# Nanobody design against a Pseudoflavonifractor protein

The target is a large polyvalent protein-associated domain-containing protein from Pseudoflavonifractor sp. An184, possibly just one domain of it. The binder is a 118-residue nanobody (VHH).

Target sequence: MEIEQWTLTFRYQMLDRLRTDCNYYLGYGRRCSRYLWAGDVAEQIAYMRAIWDSFSQDQKPEWLSMLQIDDYEARMMGMDQTTEQRGNEHDLQTGR

Starting nanobody: EVQLVESGGGLVQPGGSLRLSCAASDYIFRISVMGWYRQAPGKGREFVAAIDTSGGTDYADSVKGRFTISRDNSKNTVYLQMNSLRAEDTAVYYCAALSVSRGPKTYWGQGTQVTVSS

This is the structural model for those sequences.
Amino acid sequence: MEIEQWTLTFRYQMLDRLRTDCNYYLGYGRRCSRYLWAGDVAEQIAYMRAIWDSFSQDQKPEWLSMLQIDDYEARMMGMDQTTEQRGNEHDLQTGR
Amino acid sequence: EVQLVESGGGLVQPGGSLRLSCAASDYIFRISVMGWYRQAPGKGREFVAAIDTSGGTDYADSVKGRFTISRDNSKNTVYLQMNSLRAEDTAVYYCAALSVSRGPKTYWGQGTQVTVSS
């Protein structure tokens, strides 16, 4: 893929930016996707995976694993209810 | 589907300048890393420059300091300013957009010829 032709510095910087935006989204950003570099949760995670996969095994960043990317995906897709009130309570009311 | 249209190529003397443009169809531009690649006769396609959605840039060593990539999000257009051109810069230049939705996919323009003749 063409990402592999980018310099290592560019790829590490972009991956760190993507991760930092995910952390903000989950914390002080209050799940507002406007703060994500890619503007959308699915796109954000897809970029992180694509850049991570572009590194050879000996060049994978020590500060980010694919398991951590999977964890970001799970938490950002709205399955983490511990930090926010259940915003979908209206759906349950209309179903009843 | 994404369409990328390059323009601005031509014939130029060594040491001269050209500005390439790449207009993208709508939405994919906003979420893509945009880039320029080139292919000289008898060689593989090689990376020239990339720009992310926030303006971060990357350059191949062979063009760093001479070429500048930029983007205008209001026009869905990416530019490559090429200065101090050399004969070795002669190639077909391709605009590329990397989309990662549902897997990585690179969209390519048709290419624009740049010829630097001494």

The site is mostly helical, with aromatic residues (W6, F10, W37, Y47) alongside polar ones (E2, Q5, T7, E43). The starting nanobody meets it with all three CDR loops and part of its framework. Positions are numbered sequentially along each chain, not by an antibody scheme.

All structures are predicted, and the binding outcomes are computed from them rather than measured. Each mutant is built on and compared with the template, the best design so far.

## 1. D52I and D58L

The D52I/D58L mutant is likely to bind less avidly than the template. In the binder's CDR2, D52 rests against target W37, while D58 hydrogen-bonds to the backbone and side chain of target T7 and touches F10. Leucine cannot make those bonds, which may explain why the mutant has no reliable placement on the target. Neither swap is kept.

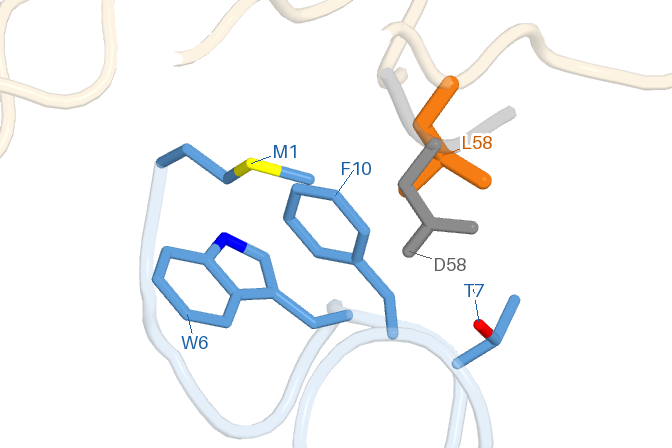
D58L near target W6, T7 and F10, with the old side chain gray, the new one orange and target residues blue. Throughout, dashed lines are the polar contacts of just the one model drawn; a bond that most other predictions lack is treated as absent in the text.

## 2. Y27F, S54R and P104V

Following Y27F, S54R and P104V, predicted affinity increases over the template. Binder S54 hydrogen-bonds to target R17; the longer R54 instead forms a salt bridge with D21, bonds to the backbone of Y35 and L36, and lies against W37. In CDR3, P104 grazes target A50, whereas V104 meets M1. In CDR1, F27 gives up a marginal contact with target E43, and V33 loses its packing against Y47.

Arginine's reach and charge offer a plausible explanation, although its contribution is not isolated. All three swaps enter the template.

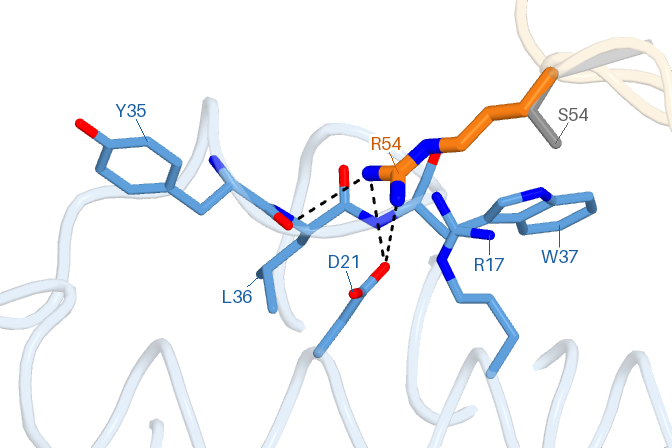
S54R among target R17, D21, Y35, L36 and W37.

## 3. R54S and V104P

After R54S and V104P, binding is expected to be much reduced. These reversions remove the side chains that reach target D21, W37 and M1, and no dependable complex emerges. Only Y27F remains of the previous swaps, so it seems unable to deliver the gain alone. The template keeps R54 and V104.

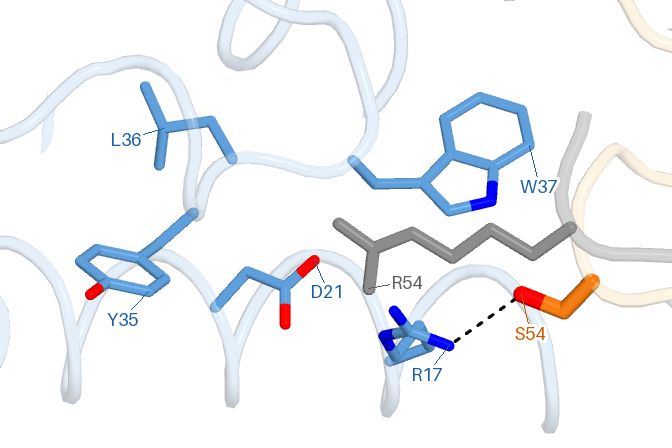
R54S with target R17, D21, Y35, L36 and W37.

## 4. R54G and D58L

This mutant carries R54G and D58L, and its computed affinity is far worse. Glycine has no side chain to reach target D21 or W37, and leucine cannot replace the aspartate's bonds to target T7. Either loss could account for the uncertain docking, and the template stands.

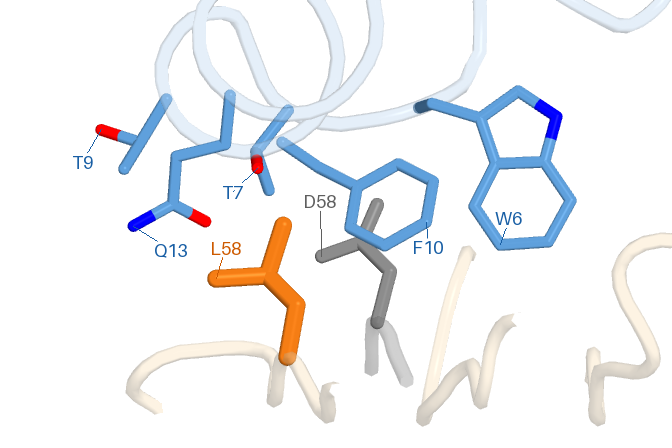
D58L beside target W6, T7, T9, F10 and Q13.

## 5. L98F

Modelled with the target, the L98F mutant appears to be a much stronger binder. L98, in the binder's CDR3, sits against target I3 and W6 and bonds to Y47 through its backbone. F98 keeps I3 and W6 and trades that bond for packing against Y47. Elsewhere, binder Y37 gains a hydrogen bond to the backbone of target E2, while binder T106 stops packing against E2.

The larger ring probably fills this aromatic, nonpolar patch better. F98 joins the template.

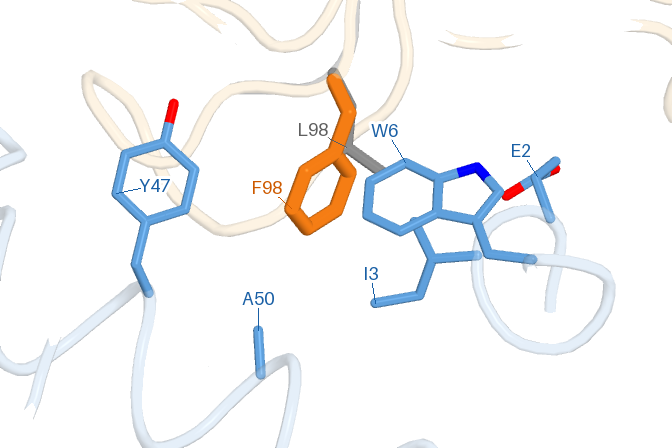
L98F among target E2, I3, W6, Y47 and A50.

## 6. G56K and D58Y

The G56K/D58Y mutant is likely to bind far less avidly than the template. Binder G56 only brushes target F10, and D58 bonds to target T7. Both replacements add bulk to CDR2, and tyrosine removes the carboxylate. Crowding or lost bonds could be responsible, but the model is too uncertain to show which. Both swaps are dropped.

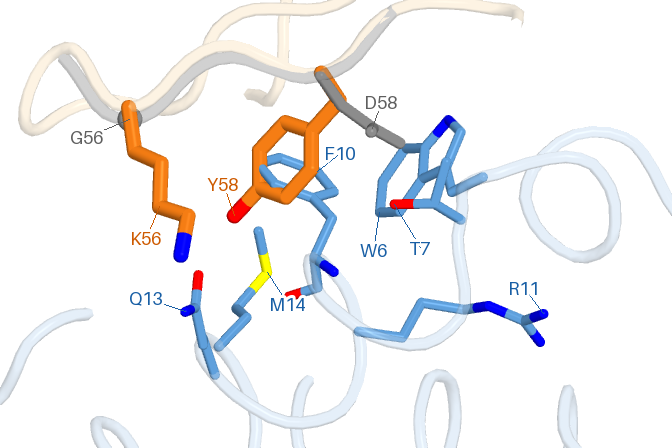
D58Y and G56K laid onto the template's pose, near target W6, T7, F10 and M14.

## 7. I31L, T53Y and F98Y

With I31L, T53Y and F98Y, predicted affinity falls sharply relative to the template. Binder I31 bonds to target Y47 through its backbone, T53 skims target W37, and F98 occupies the nonpolar patch. A hydroxyl may be costly to bury there, but with three swaps and no trustworthy complex the cause stays open. None is kept.

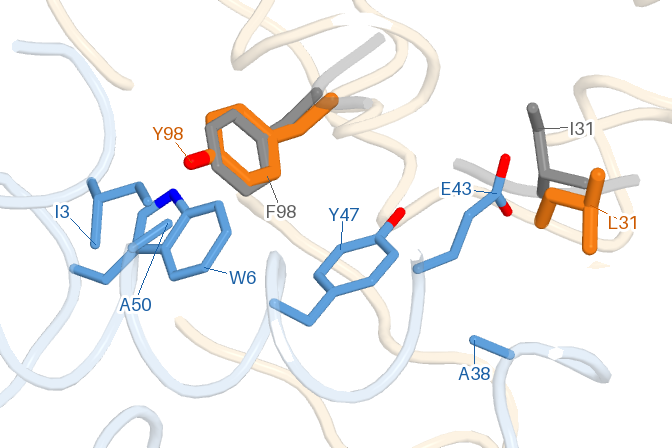
F98Y and I31L with target I3, W6, A38 and Y47.

## 8. D58Y and S101N

Binding after D58Y and S101N is predicted to be greatly reduced. Both original binder residues make hydrogen bonds, D58 to target T7 and S101, in CDR3, to target E43. Longer side chains may miss the geometry these bonds need, though the mutant cannot be placed with confidence. The template is unchanged.

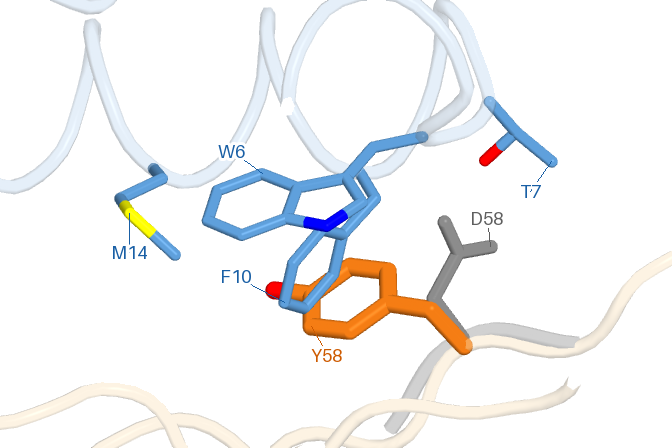
D58Y superimposed on the template's pose, beside target W6, T7, F10 and M14.

## 9. I31H and S99V

Here the swaps are I31H and S99V, and expected affinity worsens markedly. In CDR1, the backbone bond from I31 to target Y47 gives way to H31 touching target A38 and bonding to its backbone. In CDR3, V99 loses serine's faint contact with Y47. Binder V33 gains a backbone bond to Y47, but binder Y37 loses its bond to target W6. The new contacts apparently fail to compensate, and neither swap is kept.

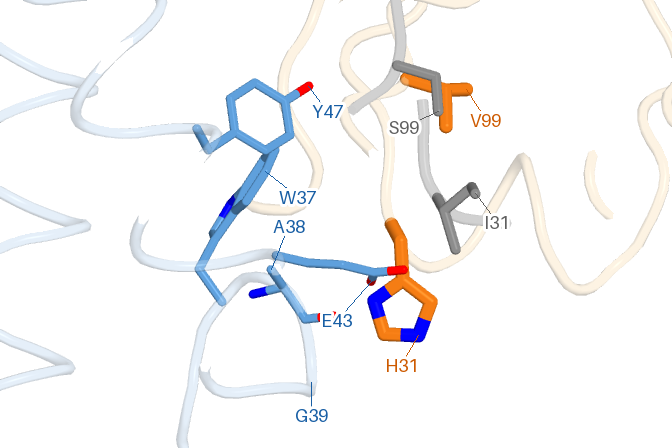
I31H and S99V near target W37, A38, E43 and Y47.

## 10. V33L

In the modelled complex, the V33L mutant looks like a much weaker binder. V33, in the binder's CDR1, nestles among target W6, F10, M14 and W37. Leucine exchanges F10 for Y47. Binder A50 also loses target F10, and binder F98 leaves target W6 while gaining target A50. A single extra carbon seems enough to upset a close fit, so V33 stays.

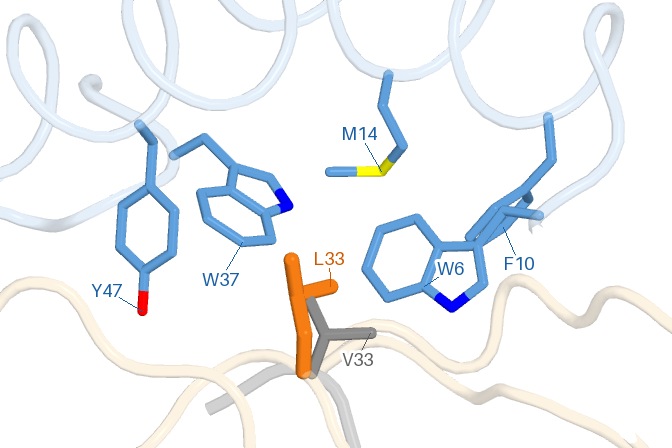
V33L among target W6, F10, M14, W37 and Y47.

## 11. F98Y, S99V and V104W

The F98Y/S99V/V104W mutant is expected to bind far less avidly than the template. In the template's CDR3, F98 contacts target I3, W6 and Y47, S99 grazes Y47, and V104 now rests on target A50. Enlarging all three may overfill this part of the interface, but there is no credible placement to inspect. The swaps are set aside.

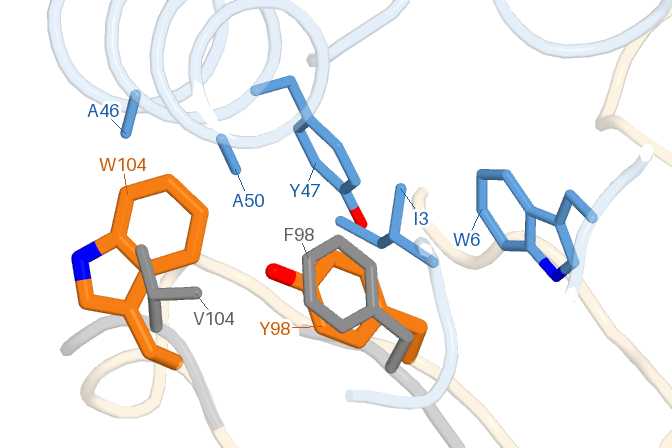
F98Y and V104W with target I3, W6, A46, Y47 and A50.

## 12. D52E and D58L

Following D52E and D58L, computed affinity decreases steeply from the template's. Binder D52 lies against target M14 and W37, and glutamate keeps its charge while adding length. D58L again removes the group that bonds to target T7, making it a recurring suspect, though the unresolved complex cannot confirm this. Neither swap carries forward.

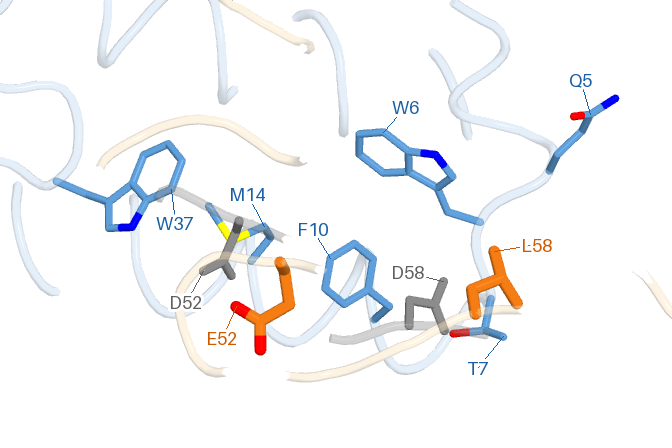
D52E and D58L near target T7, F10, M14 and W37.

## 13. T53N and F98H

After T53N and F98H, modelled binding is much reduced. Binder N53 hydrogen-bonds to and presses against target W37, which threonine hardly reaches. H98 keeps target W6 and picks up E2, but loses I3 and Y47. Binder Y37 also loses its bond to the E2 backbone, and binder D52 its contact with target M14. The smaller, more polar ring at 98 probably costs more than N53 returns. The template stands.

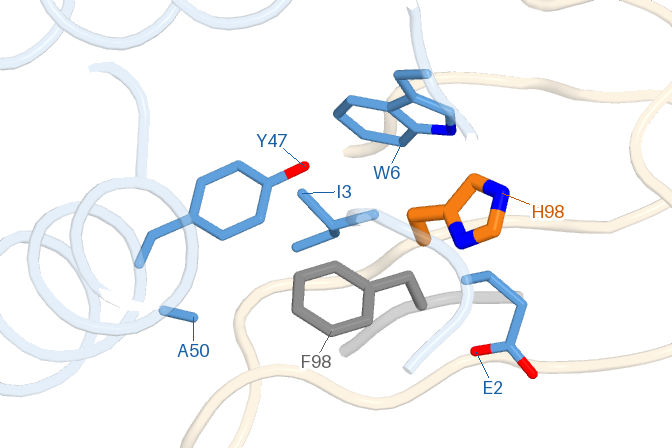
F98H among target E2, I3, W6, Y47 and A50.

## 14. D58V, V104W and T106S

This mutant combines D58V, V104W and T106S, and predicted affinity is far worse. Valine cannot reproduce the bonds from D58 to target T7, and tryptophan may be too large beside target A50. Serine retains a hydroxyl like the one binder T106 offers target E2. Without a reliable structure the effects cannot be separated, and all three are dropped.

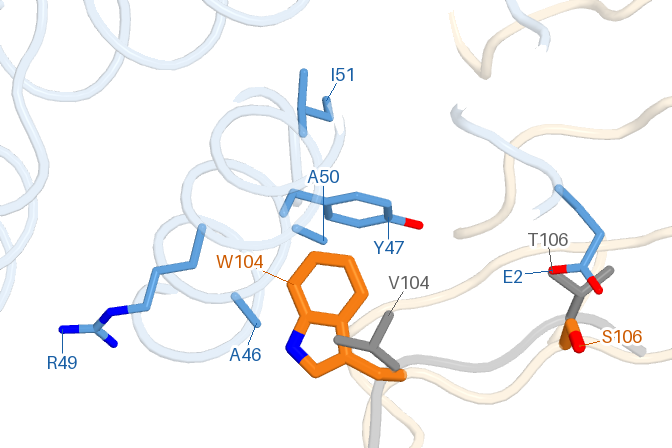
V104W and T106S laid onto the template's pose, near target E2, A46, Y47 and A50.

## 15. V100P

The V100P mutant, as modelled, seems a far weaker binder. V100 in the binder's CDR3 spans target helix residues E43, A46 and Y47, whereas proline touches only Y47. Binder D52 loses target M14, and binder R54 comes against target R17. Reduced packing and proline's restricted backbone may both contribute. V100 stays.

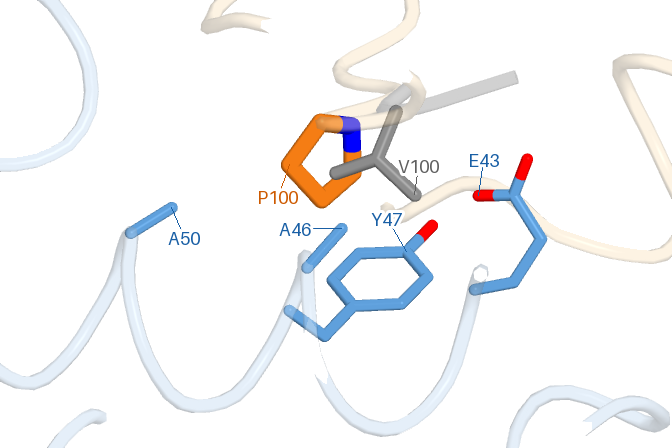
V100P beside target E43, A46, Y47 and A50.

## 16. D52T and T57I

The D52T/T57I mutant is predicted to bind more avidly than the template. Binder T52 keeps the aspartate's contact with target W37 and exchanges M14 for F10. Position 57 only skims F10 before and after, and binder V33 loses its packing against F10 and W37.

A small, neutral residue plausibly suits these aromatics better than a carboxylate, although I57 may also contribute. Both swaps enter the template.

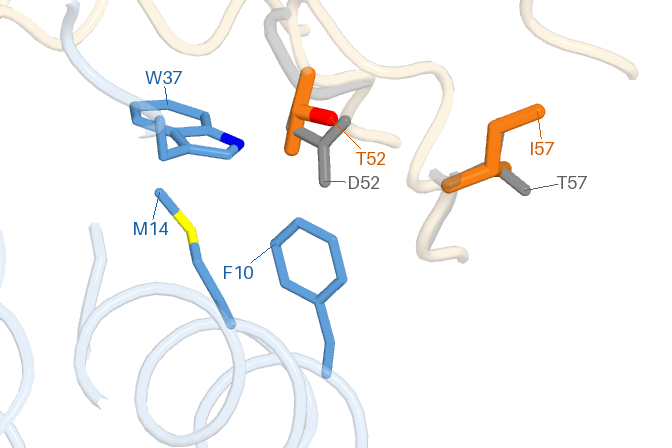
D52T and T57I with target F10, M14 and W37.

## 17. T52D, F98L and S101A

With T52D, F98L and S101A, expected affinity drops far below the template's. Binder position 52 returns from target F10 to M14. L98 holds target I3 and W6 but misses Y47 and A50, and A101 cannot hydrogen-bond to target E43. Framework bonds from Y37 to target E2 and from R45 to target Q5 also disappear, though binder T106 regains packing against E2. Several losses probably add up, and no swap is kept.

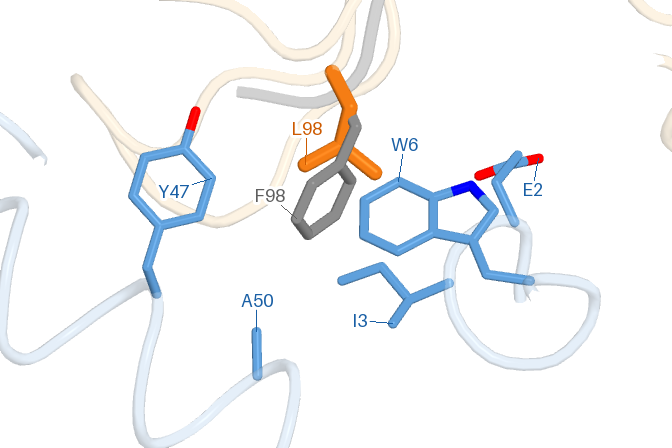
F98L among target E2, I3, W6, Y47 and A50.

## 18. F98N

Binding after F98N is computed to be greatly reduced. Binder N98 still touches target W6 and Y47 and adds a hydrogen bond to Y47, but gives up I3 and A50. Binder I31, Y37 and R45 lose their bonds to target Y47, E2 and Q5, respectively, while binder V33, R54 and V104 gain some packing. A polar bond seems a poor substitute for the ring's nonpolar surface. F98 stays.

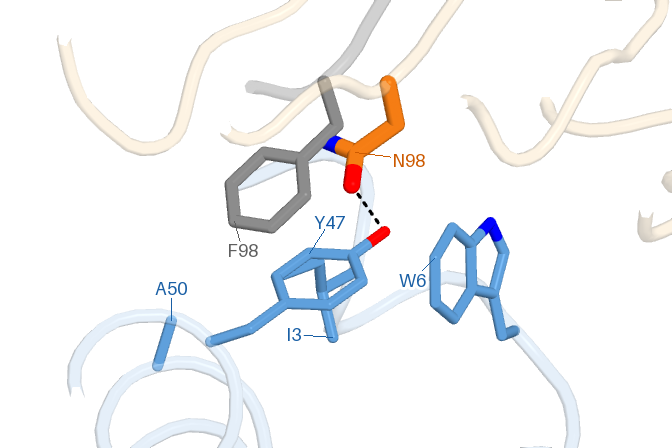
F98N with target I3, W6, Y47 and A50.

## 19. T52R

The swap is T52R, and predicted affinity worsens severely. Binder T52 fits against target F10 and W37, while the arginine mutant finds no convincing position on the target. A long, charged side chain probably suits this aromatic surface poorly. T52 stays.

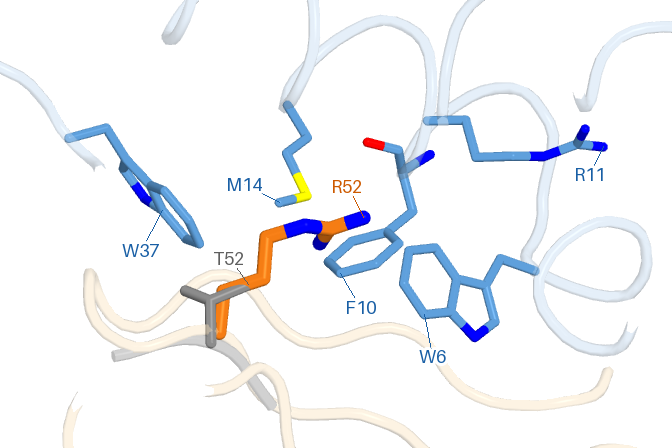
T52R superimposed on the template's pose, near target F10, R11, M14 and W37.

## The resulting design

The best design is mutant 16, which carries Y27F, D52T, S54R, T57I, L98F and P104V. It is predicted to bind far better than the starting nanobody, and its interface is modelled with confidence.

Final nanobody: EVQLVESGGGLVQPGGSLRLSCAASDFIFRISVMGWYRQAPGKGREFVAAITTRGGIDYADSVKGRFTISRDNSKNTVYLQMNSLRAEDTAVYYCAAFSVSRGVKTYWGQGTQVTVSS

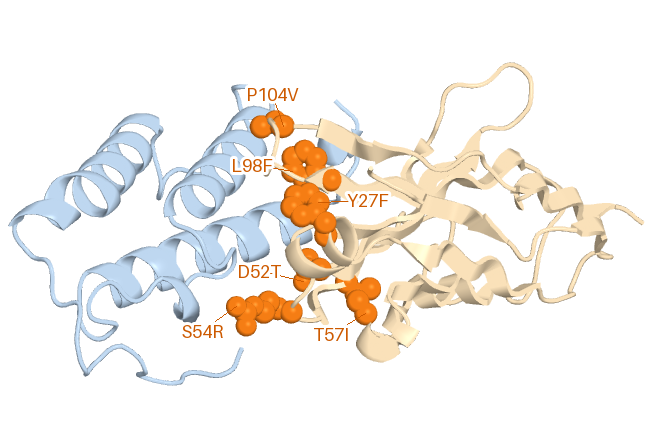
The whole final complex, with the target pale blue, the binder pale orange and side chains that differ from the start as orange spheres.

## What the target wants from a binder

The predictions favor closely fitted packing against the target's aromatics. The clearest case is phenylalanine at binder position 98, against target I3, W6, Y47 and A50: it outperforms leucine and asparagine in single swaps. Valine is preferred to leucine at 33, by target W6 and M14, and to proline at 100, along the helix bearing Y47. At 52, beside target F10 and W37, small, neutral threonine is favored.

Around this core, the favored binder keeps hydrogen bonds from D58 to target T7, S101 to target E43 and T106 to target E2. Framework Y37, R45, F47 and W108 hold the target's N-terminal residues. Every mutant lacking D58 fares worse, although D58 is never swapped alone. Arginine at 54, by target L36 and W37, is likewise supported only by combined swaps, and its salt bridge to D21 is absent from the final model.

The predictions argue against smaller or more polar residues at 98, extra bulk at 33, proline at 100, a long charged side chain at 52 and, less directly, hydrophobic or aromatic replacements for D58.